# Reading the surface of a DUF1653 protein with a minibinder

A tryptophan on one of its β-strands was the landmark of the site on this bacterial DUF1653 domain-containing protein. Three side chains of a 91-residue minibinder gathered around it. Structures and binding outcomes alike came from computation, and nothing was measured.

Target sequence: MKVKKGIYKHFKGHTYKVIGIGRHSESLEEFVVYINTEDENDIWLRPEKMFLENVTKDGETFPRFQFIKED

Starting binder: QLNLRFDGVKRKPYVLTASGPDADELVFRIRRNDDGTVTLSAIRDDDDPRVPPDPDRVASATVPADEFAGATLTLRFRDGDVVRVRIRAPR

The predicted pose of the binder on its target:
């Protein structure tokens, strides 16, 4: 389990809250469950590997989601 | 075939079972709308989908909120690929 609950900033500037972890029953891979901090009716499920990966644009590498603080 | 169980959403975690091309690489979005419906989206994008991606990379279906648990939803991408999603509410 490498993703902790809390507030994250997406590289495009938007803020999300990780509220839980889903589990893929067949592959054992996990999904990150997160919400838009401005709208809790809007729930996202993203593969954990994709949530944790870095993004490279124009030769620069940065995290897709950057941990800010615990909530 | 992809089976997701996720905690931390209200009191009853859902089990989402998706099948279709690359279903385990998709981002899913569940949105409760103001009109009493729920929209499920499957997204083929690396970016934050709050800024909508190319419509060819998103498939969606909407049902009444009281019909979401137990529903089977068919998500059709513009290229013809189909992802079928069954929603269960575990105990």
């Amino acid at each position: 389990m490498k993703v902790k609950k809390g507030i994250y900033k997406h590289f495009k500037g938007h803020t999300y809250k990780v509220i839980g972890i889903g589990r893929h029953s067949e592959s054992l891979e996990e999904f990150v469950v997160y919400i838009n901090t401005e709208d809790e009716n809007d729930i996202w499920l993203r593969p954990e590997k994709m949530f944790l990966e870095n993004v490279t644009k124009d030769g620069e590498t940065f995290p897709r989601f950057q941990f800010i603080k615990e909530d | 075939q992809l089976n997701l169980r996720f905690d931390g959403v209200k009191r009853k975690p859902y089990v989402l079972t998706a099948s279709g091309p690359d279903a385990d690489e998709l981002v899913f979005r569940i949105r409760r709308n103001d009109d009493g419906t729920v929209t499920l989206s499957a997204i083929r994008d690396d970016d934050d989908p709050r800024v909508p991606p190319d419509p060819d990379r998103v498939a969606s279906a909407t049902v009444p909120a009281d019909e979401f648990a137990g529903a089977t939803l068919t998500l059709r991408f513009r290229d013809g690929d189909v992802v079928r999603v069954r929603i269960r509410a575990p105990r």

The tryptophan, W44, met binder V27, R29 and P49. The binder's third strand paired with the target backbone at N41, I43 and L45, while its first strand laid L2, L4 and F6 over target H24, F31, V33 and L45. From a binder loop, R50 reached target H14, Y16, N36 and E38. Each mutant was made from the incumbent, the best design so far, and compared with it. All edits were to the binder.

## 1. L2→G and V27→Y

With L2→G and V27→Y, predicted affinity was lower. Glycine surrendered the first strand's packing at this position against target H24 and F31, whereas tyrosine, in the third strand, kept valine's contacts with target W44 and R46. The lost hydrophobic cover was a plausible cause, though the edits were not tested separately.

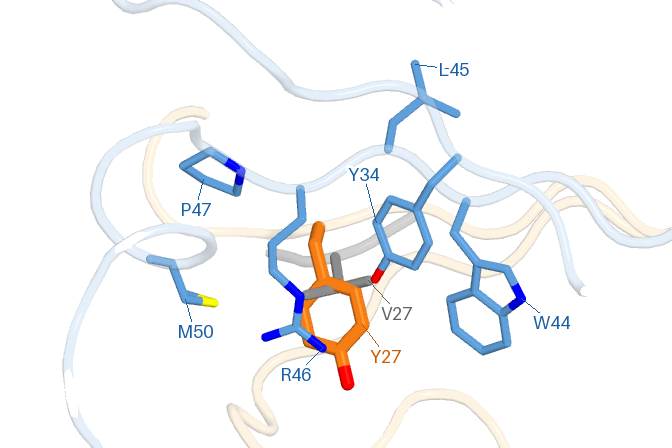
V27→Y beside target W44, R46 and M50, with the old side chain gray, the new one orange and target residues blue. Each close-up shows one of several predicted models, with close polar atoms joined by dashes; the text goes by what most predictions agree on, which may be fewer bonds.

## 2. R5→W and R31→Q

R5→W and R31→Q left predicted binding essentially unchanged. Tryptophan only brushed target V33, and glutamine, like the arginine before it, only grazed target N41 and D42. Both strand positions apparently tolerated change because their side chains engaged so little. The starting design stayed.

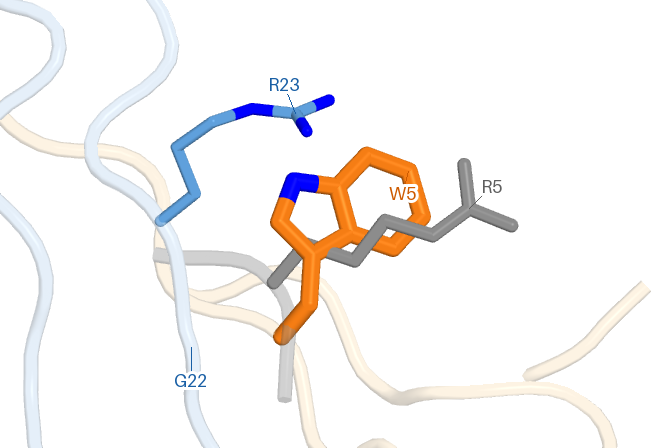
R5→W near target G22 and R23.

## 3. D7→L and K10→E

The mutant carrying D7→L and K10→E came out ahead in the prediction and became the incumbent. Position 7, in the first strand, skimmed target I19 before and also V33 afterward; loop position 10 had no lasting contact either way. Binder F28 gained packing on target F31. Leucine may have suited these nonpolar surroundings better than aspartate, but the direct contacts explained little.

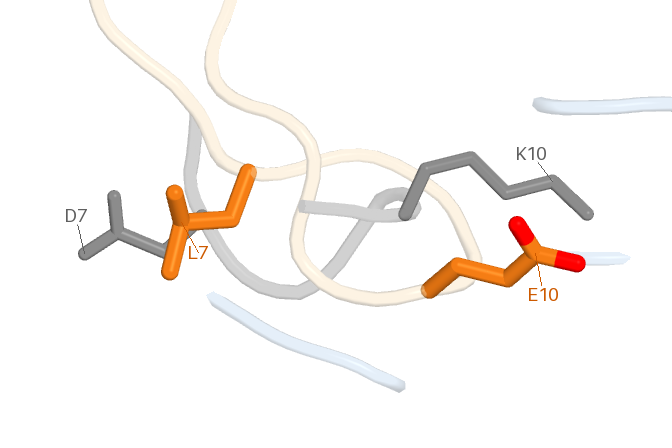
D7→L and K10→E, with no target residue near enough to draw.

## 4. D24→Y and V27→M

The predicted effect of D24→Y with V27→M was negative. Tyrosine removed a loop charge close to the like-charged target E29 and packed on target H24. Methionine kept target W44 and R46 but lost the incumbent's contact with M50. The backbone hydrogen bond from binder R5 to target R23 also disappeared. Such losses may have outweighed any benefit at position 24.

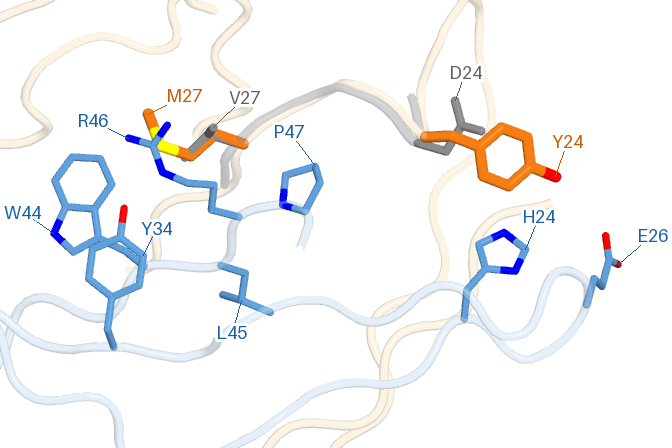
D24→Y and V27→M with target H24, E26, W44 and R46.

## 5. F28→Q and D46→S

F28→Q with D46→S made a poorer predicted binder. Both positions kept their backbone hydrogen bonds, to target L45 and R46 respectively. Glutamine still rested on L45 but lost target F31, suggesting that a polar amide was a weak substitute for a ring on this hydrophobic patch.

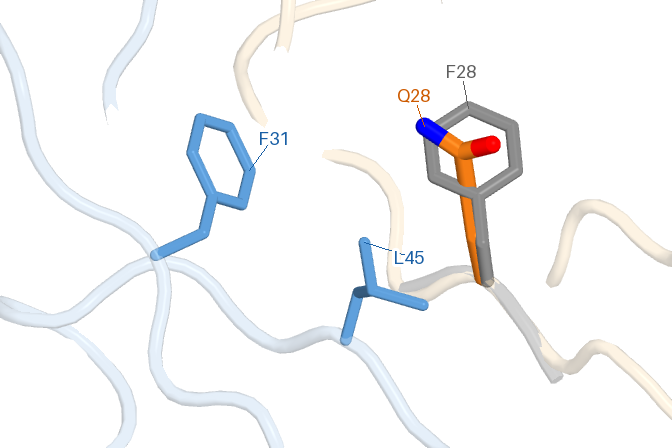
F28→Q beside target F31 and L45.

## 6. R5→P and D47→E

Predicted binding was reduced by R5→P and D47→E. Proline, which has no backbone NH and fits β-strands poorly, lost the hydrogen bond to target R23, and binder N3 no longer paired with target S25. In the loop, glutamate kept aspartate's charge but neither its salt bridge with target R64 nor its packing on F11. Either edit could have been responsible.

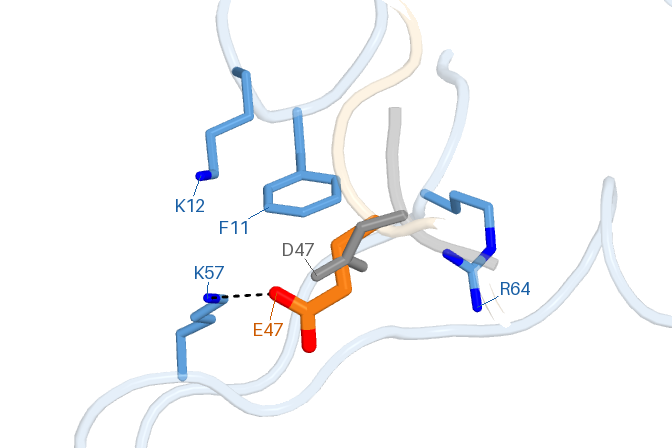
D47→E near target F11, K12 and R64.

## 7. L4→E and R50→H

L4→E with R50→H came out behind in the prediction. Leucine had packed on target F31; glutamate found no stable partner. Histidine still lay against target H14 and Y16, and exchanged a hydrogen bond to H14 for bonds to Y16 and N36. The binder shifted and its first strand lost pairing with target R23 and S25, perhaps because a carboxylate was unwelcome beside F31.

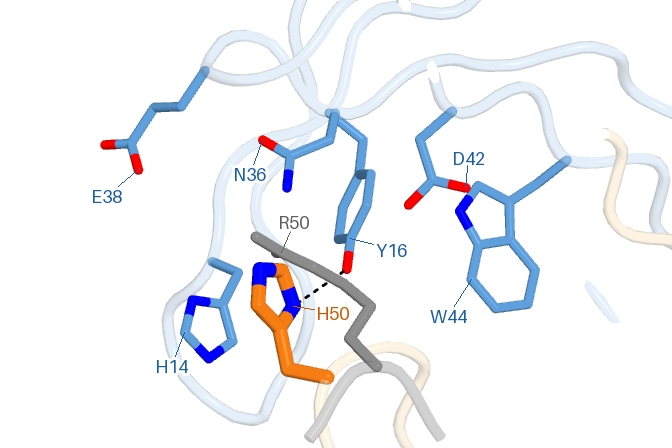
R50→H among target H14, Y16, N36 and W44.

## 8. V27→A and P52→D

After V27→A and P52→D, predicted affinity fell. Alanine still touched target R46 but no longer reached W44 or M50, while loop position 52 stayed out of contact. Uncovering part of the tryptophan was the more visible cost, and binder R5 again lost its bond to target R23.

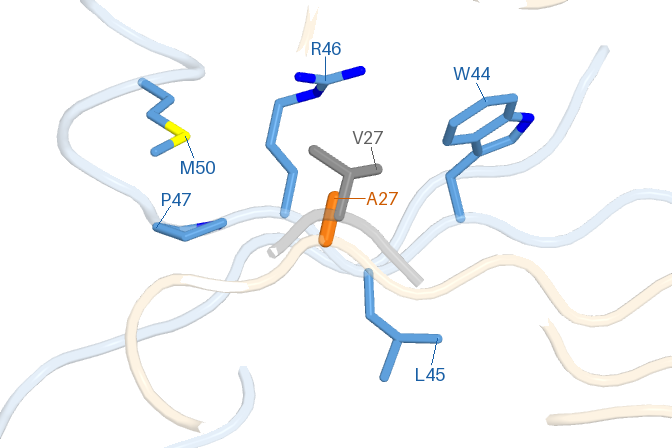
V27→A facing target W44, R46 and M50.

## 9. V27→E and R32→Q

Combining V27→E with R32→Q had a negative predicted effect. Glutamate formed a salt bridge with target R46 but abandoned W44 and M50. Glutamine preserved the backbone bond to target N41 without arginine's packing there. The new ion pair apparently did not repay the lost contacts. Larger, smaller and charged replacements for V27 had now all lost, although always alongside another edit.

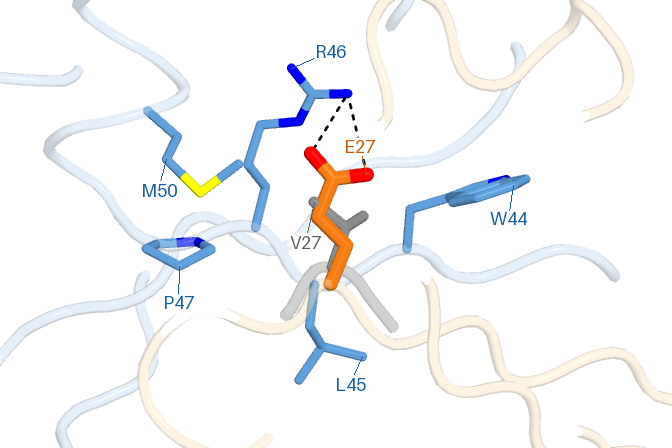
V27→E beside target R46, W44 and M50.

## 10. E25→R and R50→I

The mutant with E25→R and R50→I was a poorer predicted binder. Loop position 25 only skirted target P47 and M50, whichever charge it bore. Isoleucine kept packing on target H14 but lost the hydrogen bond to it and the contact with Y16. Arginine's reach and polar tip probably suited this aromatic, polar corner better.

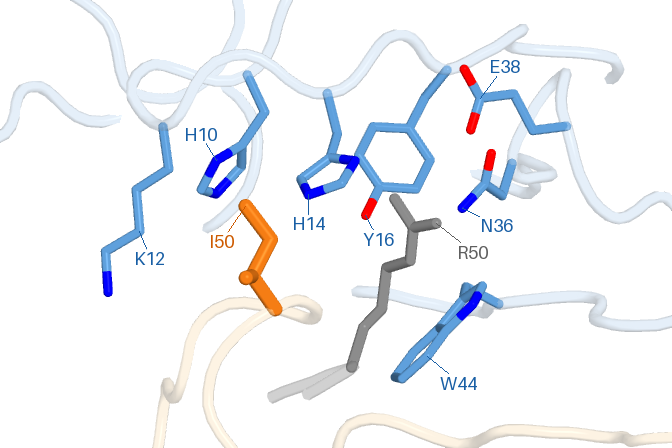
R50→I near target H14, Y16 and N36.

## 11. R11→G and P90→R

Predicted binding improved with R11→G and P90→R, and both were carried forward. R11, in the second strand, had placed a positive charge near target K5, so glycine may have relieved a repulsion. Position 90, near the binder's C-terminus, made no lasting contact before or after. The gain came even though binder I30 lost packing on target L45, and binder R50 on target Y16.

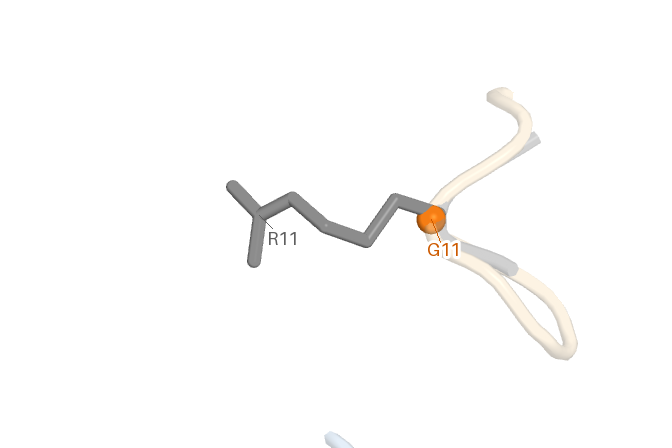
R11→G, with no target residue close enough to show.

## 12. A23→M and D45→N

A23→M and D45→N gave much lower predicted affinity. Methionine lost alanine's faint touch on target F31, and position 45 had no steady partner in either form. Elsewhere, binder L4 slipped off target H24, and binder F28 off target F31. The two loop edits may have acted indirectly, since their own contacts could not explain so large a drop.

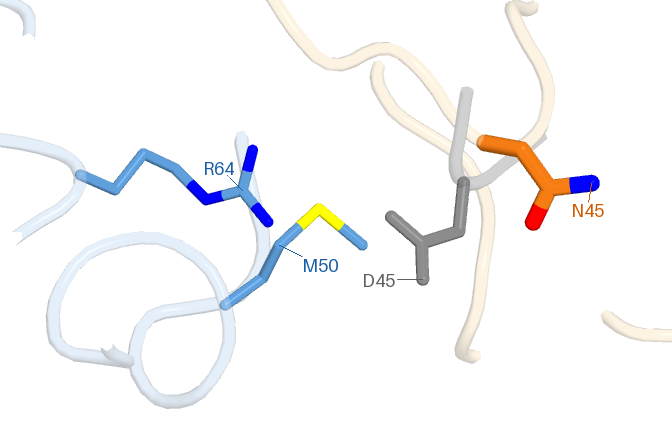
D45→N with target M50 and R64.

## 13. D24→F and P52→N

D24→F with P52→N came out ahead in the prediction and replaced the incumbent. Phenylalanine removed the negative charge near target E29 and packed on both E29 and H24; position 52 remained out of contact. Binder L4 also gained packing on target R23. Trading repulsion for packing was a reasonable explanation. Tyrosine had made a similar trade in a losing mutant, however, so either its companion V27→M or its hydroxyl may have mattered.

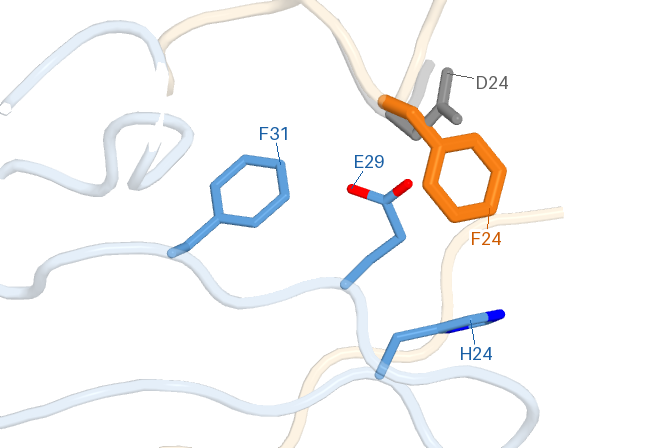
D24→F against target H24, E29 and F31.

## 14. R5→G and F6→D

Predicted binding was sharply reduced by R5→G and F6→D. The phenyl ring had covered target V33 and L45, and aspartate made no lasting contact. Glycine lost the backbone bond to target R23, while binder N3 lost hydrogen bonds to target H24 and S25. A flexible residue next to a charge facing nonpolar surface probably loosened the first strand.

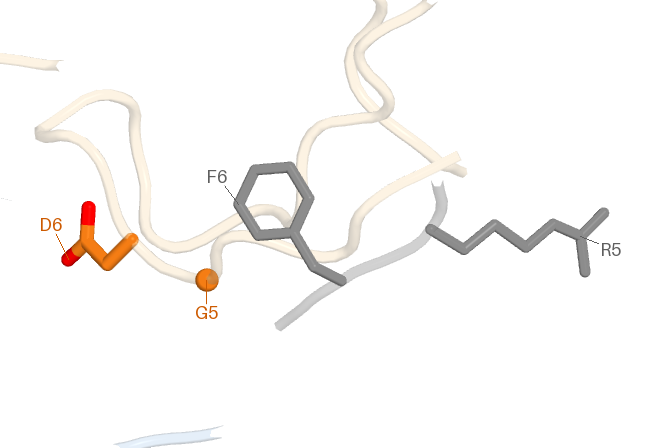
F6→D and R5→G, with the old binder laid onto the new pose and no target residue near enough to draw.

## 15. F6→E and R32→L

F6→E with R32→L fell far behind in the prediction. Leucine preserved both the backbone bond and the packing at target N41, but glutamate lost target V33 and L45. Binder L2 and N3 also lost contacts with target H24. With R5 unedited this time, the repeated large loss pointed toward position 6 needing a hydrophobic side chain.

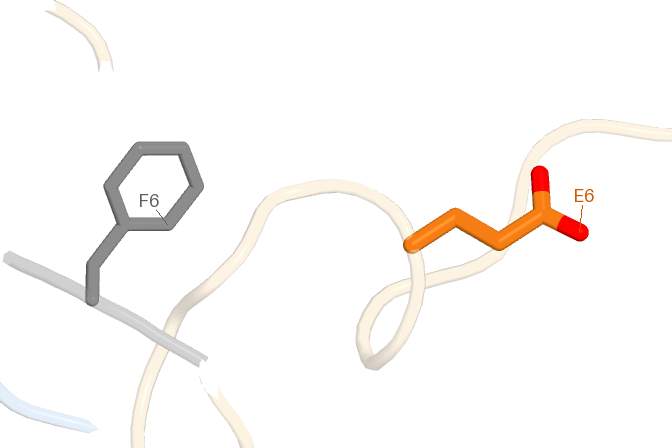
F6→E, with the old binder laid onto the new pose and no target residue within drawing range.

## 16. D48→G and P49→N

The predicted effect of D48→G and P49→N was strongly negative. Glycine gave up packing on target H10 and a hydrogen bond to Y16. Asparagine kept target W44 and added contacts with Y16 and Y34, including a hydrogen bond to Y34, yet binder R50 lost its packing on target H14 and its bond to Y16. Aspartate and proline may have held this loop in shape.

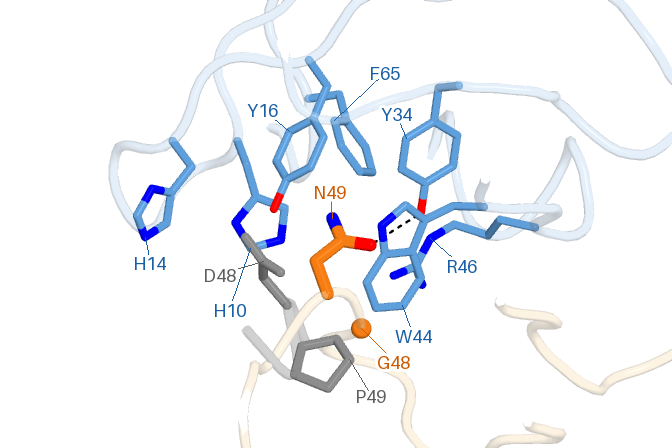
D48→G and P49→N among target H10, Y16, Y34 and W44.

## What the target asked of a binder

The best design was mutant 13, which carried D7→L, K10→E, R11→G, D24→F, P52→N and P90→R. It was a far better predicted binder than the start, with a confidently modelled interface.

Final binder: QLNLRFLGVEGKPYVLTASGPDAFELVFRIRRNDDGTVTLSAIRDDDDPRVNPDPDRVASATVPADEFAGATLTLRFRDGDVVRVRIRARR

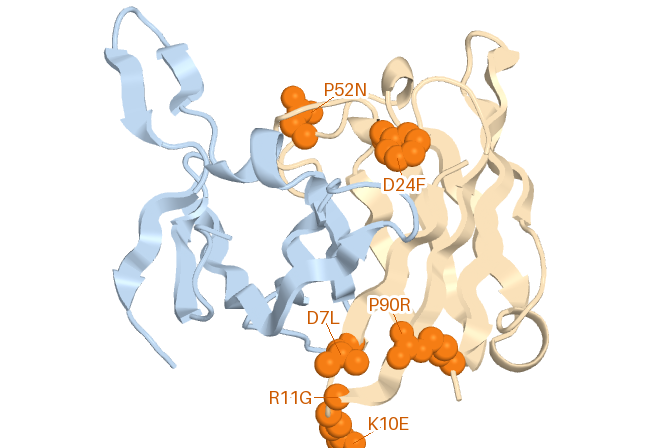
The final complex, with the target pale blue, the binder pale orange and side chains that differ from the start as orange spheres.

Because edits came in pairs, preferences at single positions remained inferences. The predictions favored two paired binder strands, with N3 and R5 bonded to the backbone of target R23 to S25, and F28, I30 and R32 to that of target L45, I43 and N41. They favored hydrophobic side chains at binder positions 2, 4, 6 and 28 over target H24, F31, V33 and L45, a compact valine at 27 against target W44, and phenylalanine at 24 beside target H24 and E29. In the binder's loop, they favored keeping D46 and D47 near target R64 and K12, D48 at target H10 and Y16, P49 on target W44, and R50 reaching target H14, Y16 and N36.

The predictions disfavored acidic side chains on the hydrophobic patch, above all at binder position 6, along with proline or glycine in the first strand and like charges near target K5 or E29. New polar contacts did not rescue mutants that had given up established packing.